Nanobody design against a BolA family transcriptional regulator

The target is a BolA family transcriptional regulator, or possibly one domain of it.

Target sequence: MNADTIRELIQSGLPGADVRVLGDDGAHFEAVVIAPQFTGRSLVQRHQQVYACLGERMRAEIHALQLRTLSPEEVHKPS

Starting nanobody, numbered sequentially along the chain: QVQLVESGGGLVQAGGSLRLSCAASGYPFSDLTMGWYRQAPGKERELVAGILSFSGTTYYADSVKGRFTISRDNAKNTVYLQMNSLKPEDTAVYYCAAYAMSIDLRPYWGQGTQVTVSS

In silico complex, binder last:
């Protein structure tokens, strides 16, 4: 499984989202997901929604997916 | 490095309209999530509107919904803010903001353009 496949699955499952995925070793992945569906949802709910996009086979093949989930409003907050 | 140049600000009577523009350079524009912020004297800078890079999804502050429209023209590397039905409360310096899609999501800011709405 590669980073581009993960990105495409998440983007397909979350219409309107912007997604970036990094995975230089093919086993550990990091993803930033910005989705309007995340407004008002807890971190756990957001992560469950992302994992649902990846399906059962993908969950079995991905052992480490570090997620940063943001609503669009959260992207523009000063750091 | 991303460079942002705002234009289109000015003085306008309440009920009037203005269109702000922000030209971006130094980074592939289609990869930038763009937004408009504003800051009135003595207040914090607040989000006005944003538009995502890949999806083009737009979002707005509640105070401007139905009155302001954000759009982008990727061929011109420009984001716009159409401001209608302006109120004195909209008076502020308006800033263009850009976010490159990266894990850190660091913002780039323009210099700002003044919008003054008189009653």
């Amino acid at each position: 499984m590669n980073a581009d496949t993960i990105r495409e699955l998440i983007q397909s499952g979350l219409p309107g989202a912007d997604v970036r995925v990094l995975g230089d070793d093919g086993a550990h992945f990091e993803a930033v997901v910005i989705a309007p569906q995340f407004t008002g949802r807890s971190l756990v709910q957001r992560h469950q929604q992302v994992y649902a996009c990846l399906g059962e086979r993908m969950r079995a093949e991905i052992h480490a997916l570090q997620l940063r989930t943001l609503s669009p409003e959260e992207v523009h907050k000063p750091s | 490095q991303v460079q942002l140049v705002e234009s289109g600000g000015g003085l306008v009577q309440a009920g009037g309209s203005l269109r702000l523009s922000c030209a971006a350079s130094g980074y592939p524009f289609s990869d930038l999530t763009m937004g408009w912020y504003r800051q009135a004297p003595g207040k914090e800078r607040e989000l006005v509107a944003g538009i995502l890079s890949f999806s083009g999804t737009t979002y707005y502050a509640d105070s401007v919904k139905g009155r302001f429209t954000i759009s982008r023209d990727n061929a011109k590397n420009t984001v716009y803010l159409q401001m209608n039905s302006l109120k004195p409360e909209d008076t502020a310096v308006y800033y263009c903001a850009a976010y490159a899609m990266s894990i850190d999501l660091r913002p780039y800011w323009g210099q700002g353009t003044q919008v003054t709405v008189s009653s």

All structures and binding effects here are computed rather than measured, and they may be mistaken.

The first variant makes Y99F in the binder's CDR3. The starting design cannot be placed reliably on the target, so Y99 has no known partner. In this model, the edit appears to leave the binder no better or worse at binding. Removing the hydroxyl does not settle the placement, and the start remains the running best.

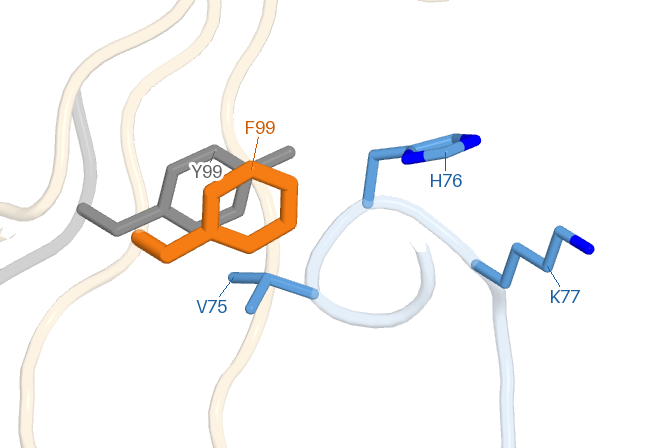
Y99F near target V75, H76 and K77, with the old side chain in gray, the new one in orange and target residues in blue. Each close-up shows one of several predicted models, with close polar atoms joined by dashes; only those that persist from model to model count as bonds in the text.

S102A and I103F change neighbouring CDR3 residues, neither with an established contact. The resulting binder is predicted to hold the target about as tightly as the running best. The extra hydrophobic surface yields no dependable binding position, and the pair is dropped.

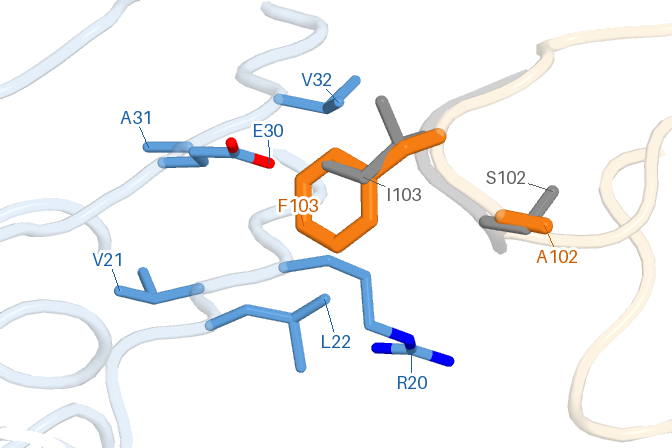
S102A and I103F near target R20, L22, E30 and V32.

G50L adds a side chain in CDR2, and I103Y puts an aromatic ring in CDR3. Neither old residue has a known partner. With both edits, the complex is expected to be about as stable as before. Its geometry stays uncertain, and neither is kept.

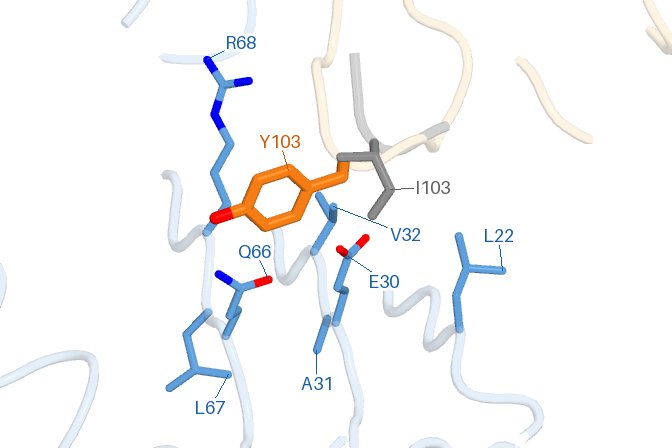
I103Y near target L22, E30, V32 and R68.

L52P and F54R replace hydrophobic CDR2 residues whose contacts are still undefined. The bottom line is poorer predicted binding. Proline may restrict the loop unfavorably, but there is no trustworthy complex in which to check this.

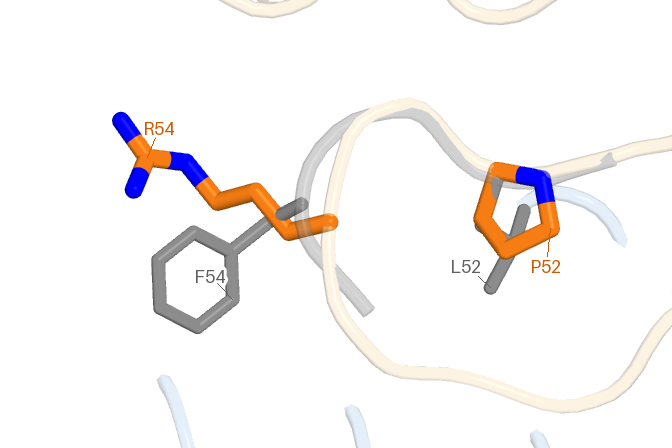
L52P and F54R, with the old binder laid onto the new pose and no target residue close enough to draw.

T57Q lengthens a polar CDR2 side chain that has no assigned partner. In this model, it appears to leave the binder worse at binding. The placement remains unresolved, so no contact explains the decline.

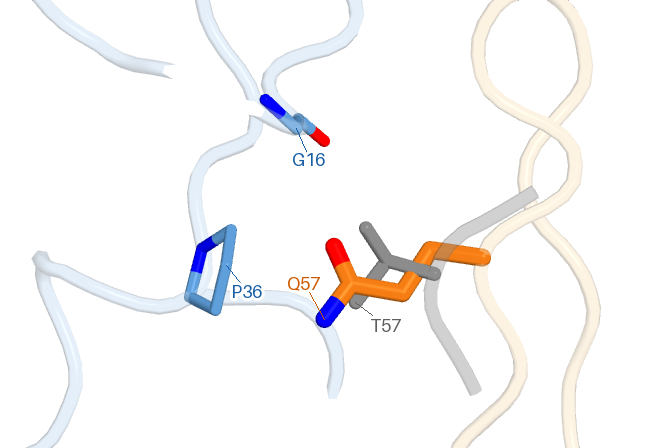
T57Q near target G16 and P36.

F54Q and T57N put amides at CDR2 positions with no established contacts. This variant is predicted to be a looser binder than the running best. It also lacks a reliable placement, and the cost cannot be assigned to either edit.

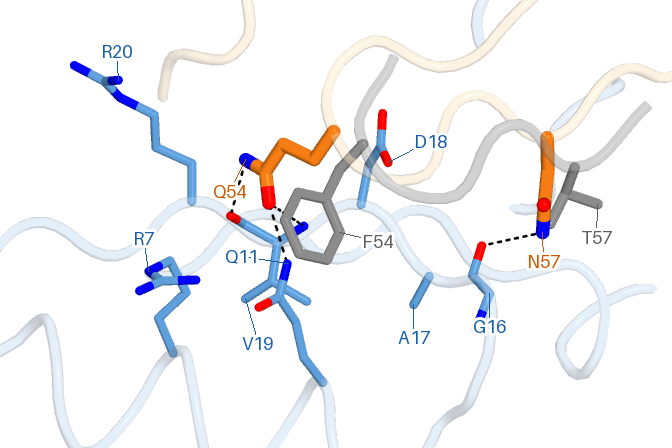
F54Q and T57N near target G16, A17, D18 and V19.

Y59H in CDR2 and M101Q in CDR3 make both side chains more polar, again with no known partners to lose. The complex is expected to be less stable. Reduced hydrophobic surface is a possible cause, though the structure is too uncertain to show it. The start is still the running best.

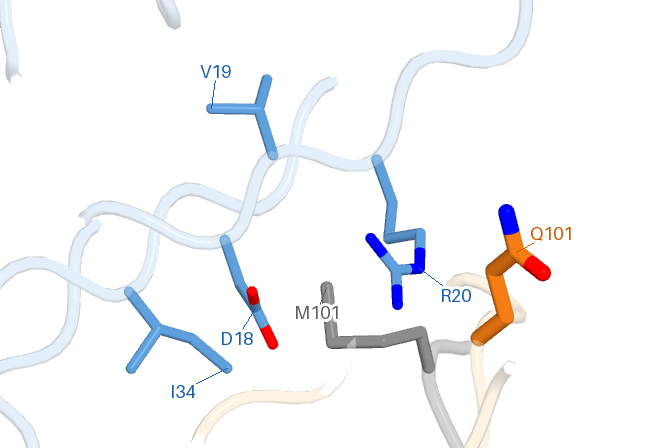
M101Q near target D18, V19, R20 and I34.

Y59W enlarges a CDR2 ring, while Y99V shrinks a CDR3 side chain. Neither tyrosine has a defined contact. The upshot is greatly improved predicted binding, and the binder now takes a definite position. W59 lies against target P72 and V75 and hydrogen-bonds to the P72 backbone, while V99 meets target V75 and H76. A broad ring and a compact valine plausibly fit around this helix end together, although their contributions are not separated. This variant becomes the running best.

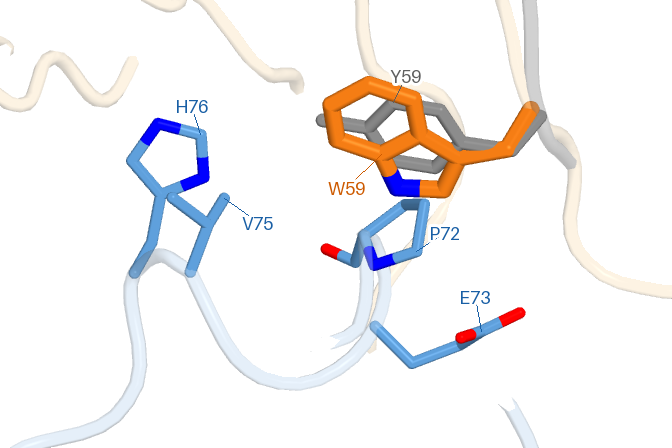
Y59W beside target P72, E73, V75 and H76.

T33Y and G35H add bulk in CDR1. Binder T33 rests on target V75 and makes a backbone hydrogen bond to target H76, which binder G35 only grazes. In this model, the pair appears to leave the binder much worse at binding. The defined placement disappears, probably because there is too little room for the added rings near V75 and H76.

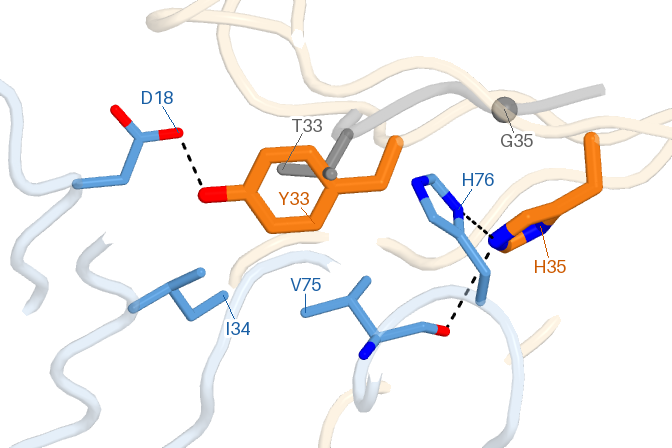
T33Y and G35H with target D18, I34, V75 and H76.

The next variant combines L52Y and P107E. In CDR2, L52 sits against target A17, D18 and I34, and in CDR3, P107 contacts target H76. The result is predicted to be a far looser binder than the running best. Again the binder cannot be positioned reliably. Tyrosine may crowd the leucine's site, or glutamate may remove useful support from H76. Both edits are discarded.

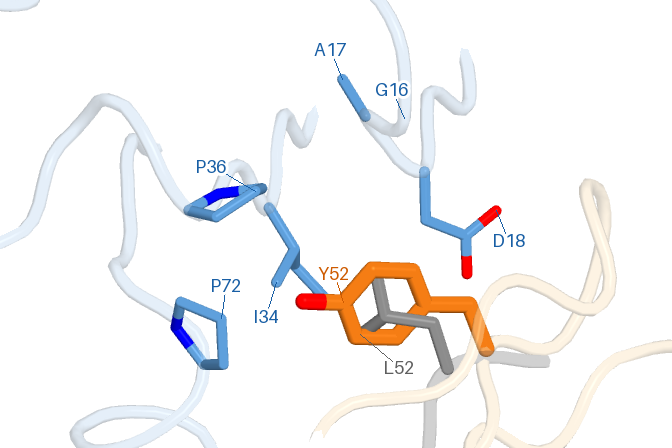
L52Y with target A17, D18, I34 and P36.

T33V swaps a hydroxyl for a methyl where the binder meets target V75 and H76. It comes with I103F, where isoleucine offers only a backbone hydrogen bond to target R68. With these edits, the complex is expected to be more stable. V33 preserves the threonine's contacts, F103 reaches target E30, V32 and R68, and binder F54 picks up target V19. The ring probably covers strand surface that isoleucine leaves open, and valine suits the nonpolar V75, but neither edit is tested alone. I103F brought no gain alongside S102A earlier, perhaps because the binder was not yet anchored. Both edits enter the running best.

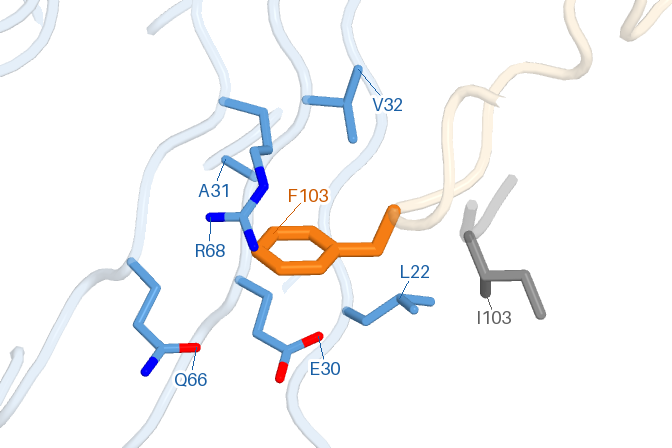
I103F with target L22, E30, V32 and R68.

S53A removes a hydroxyl in CDR2, where serine hydrogen-bonds to target D18 through both side chain and backbone. The net effect is improved predicted binding. A53 keeps only the backbone bond, and binder M101 loses its packing against target R20, so the contacts do not explain the gain. The serine's bond may not repay the cost of taking its hydroxyl out of water. S53A is carried forward.

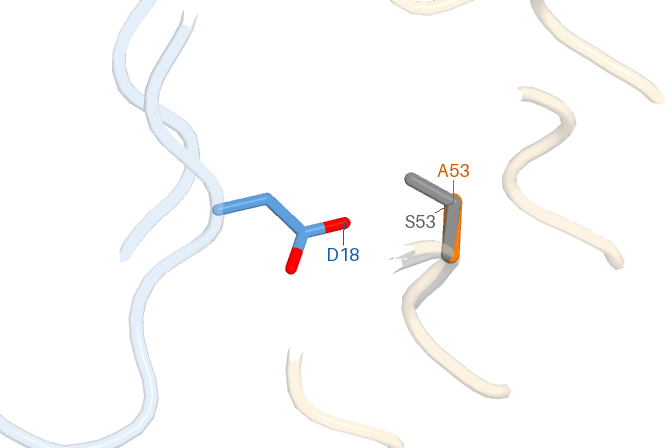
S53A beside target D18.

W59Y and F103V reduce two aromatic side chains. W59 covers target P72 and V75, while F103 now spans target R20, L22, E30, A31, V32 and R68. In this model, the edits appear to leave the binder worse at binding. Y59 touches P72 and bonds to its backbone but misses V75, and V103 retains only the backbone bond to R68. Binder L47 gains target E73, but binder Y37 loses its hydrogen bond to target H76, and binder L52 leaves target A17. Reduced coverage at both sites is the likely cost.

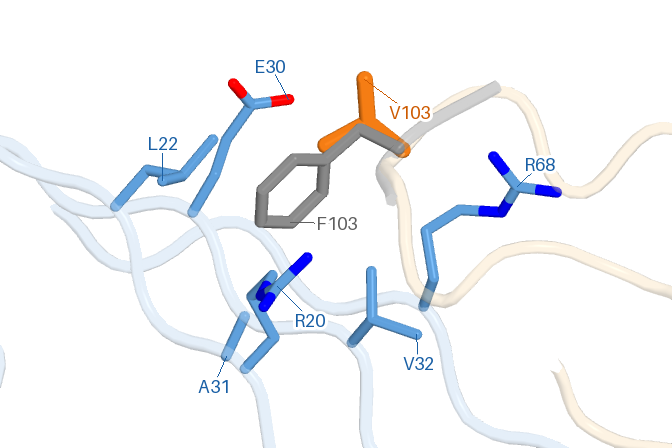
F103V with target R20, L22, E30, A31, V32 and R68.

A97H enlarges a small CDR3 residue that touches target H76. This variant is predicted to bind more loosely than the running best. H97 reaches both target V75 and H76, but binder V33 loses its backbone bond to H76, W59 loses V75, and V99 loses H76. The histidine seems to wedge into an already filled site, gaining contact at its neighbours' expense.

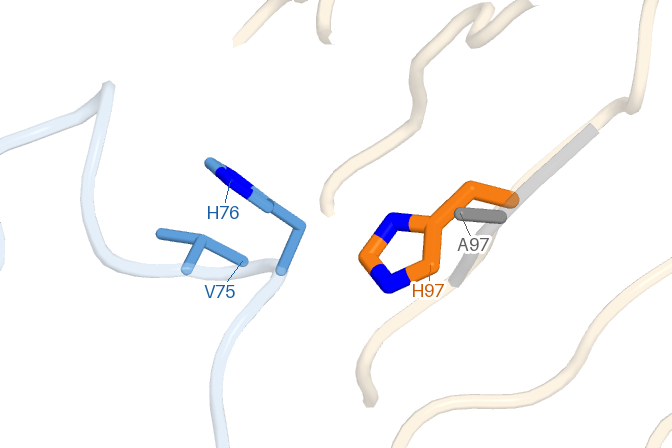
A97H beside target V75 and H76.

F54L and S55D alter the CDR2 turn. F54 lies against target D18 and bonds to it through the backbone. S55 touches target G16 and hydrogen-bonds to both the G16 backbone and D18. With this pair, the complex is expected to be much less stable. L54 keeps the phenylalanine's contacts, and binder M101 regains target R20. D55 stays against G16 and keeps its backbone bond to D18, but the serine's other hydrogen bonds are gone. An acid beside D18 is the likelier culprit, since it should repel that residue and cannot donate a side-chain hydrogen bond, though the edits are not separated.

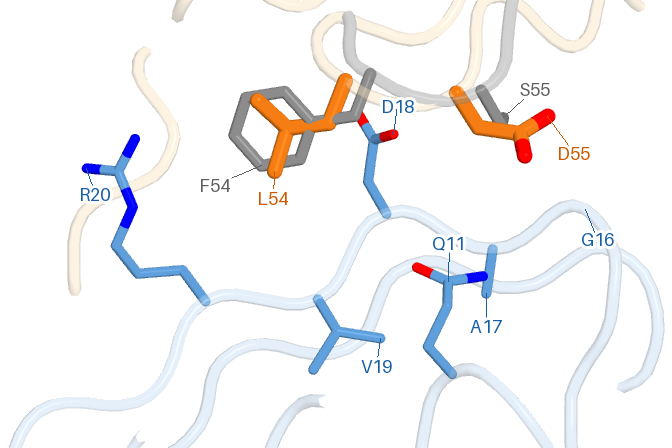
F54L and S55D with target G16, A17, D18 and V19.

F54I changes the side chain against target D18, and F103E replaces the ring lying across the target's strands around L22, V32 and R68. The bottom line is poorer predicted binding. I54 maintains the D18 contacts, whereas E103 has no lasting partner. Despite the nearby arginines, this patch seems to favor a broad nonpolar face over a negative charge, which could also be repelled by target E30.

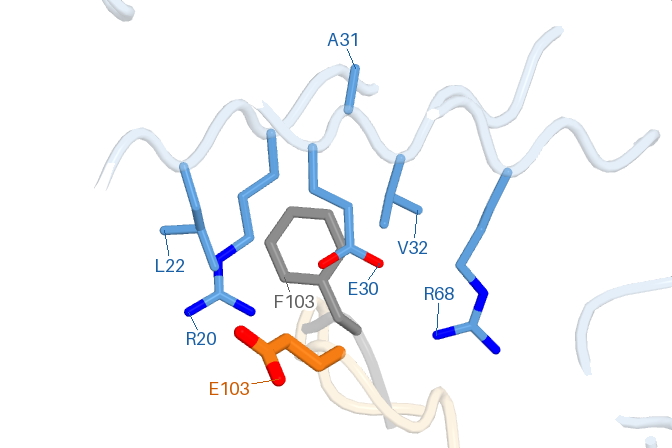
F103E with target R20, L22, E30, V32 and R68.

M34T changes a CDR1 residue that only brushes target H76. In this model, it appears to leave binding essentially unchanged. T34 is just as peripheral, and a new contact between binder F103 and target L67 brings no evident benefit. This side chain probably contributes little to the interface, and the running best keeps methionine.

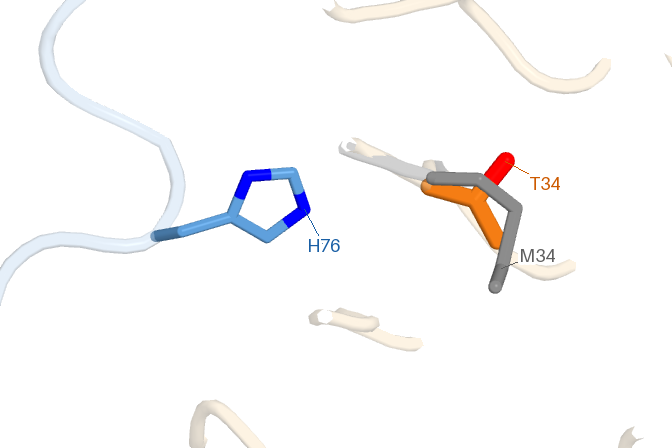
M34T near target H76.

F54R and P107S replace the phenylalanine against target D18 and the proline against target H76. The resulting binder is predicted to be far looser than the running best. R54 keeps the existing D18 contacts without forming a salt bridge, and S107 only skims target V75, H76 and K77. Binder D31 loses its salt bridge to target R20, Y37 its hydrogen bond to H76, and W59 its contact with V75. Binder M101 and F103 gain target R20 and L67, respectively. Losing the rigid proline may loosen the H76 site, although arginine could share the blame.

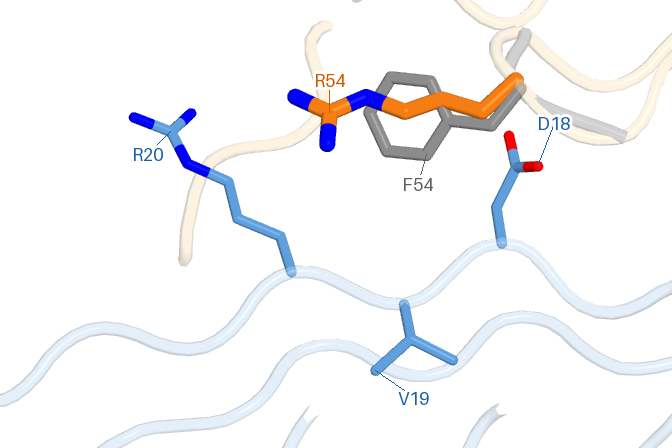
F54R with target D18, V19 and R20.

The best design overall is the variant that added S53A. It carries T33V, S53A, Y59W, Y99V and I103F, has a confidently modelled interface, and is predicted to bind far better than the start.

Final sequence: QVQLVESGGGLVQAGGSLRLSCAASGYPFSDLVMGWYRQAPGKERELVAGILAFSGTTWYADSVKGRFTISRDNAKNTVYLQMNSLKPEDTAVYYCAAVAMSFDLRPYWGQGTQVTVSS

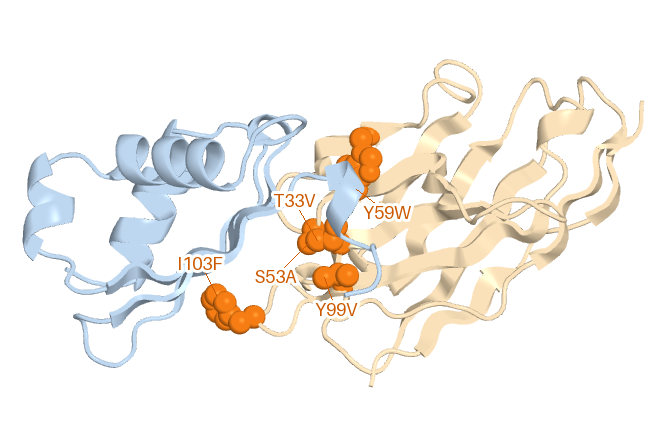
The whole final complex, with the target in pale blue, the binder in pale orange and the side chains that differ from the start as orange spheres.

The predictions favor a close, largely nonpolar fit around target P72, V75 and H76. Binder W59 supplies a broad ring, while V33, A97, V99 and P107 keep the site compact. Framework Y37 and W109 also contact H76, with Y37 adding a hydrogen bond. Avoid histidine at binder position 97, and treat added bulk at 33 and 35 or replacement of P107 as risky, though those edits were tested only in pairs.

Around target G16 and D18, the predictions favor CDR2 backbone hydrogen bonds, alanine at binder position 53 and a small hydrogen-bond donor rather than an acid at 55. Binder T57 bonds to the G16 backbone, and L52 covers target A17 and I34. F54 is the safer choice, since every variant replacing it fared worse, always alongside another edit.

Across the target's strands, the predictions favor hydrophobic CDR3 side chains: M101 against V19, V32 and I34, L105 against V32 and R68, and an aromatic F103 spread from R20 and L22 to V32 and R68. Keep the salt bridge from binder D31 to target R20, and avoid a small or acidic side chain at binder position 103.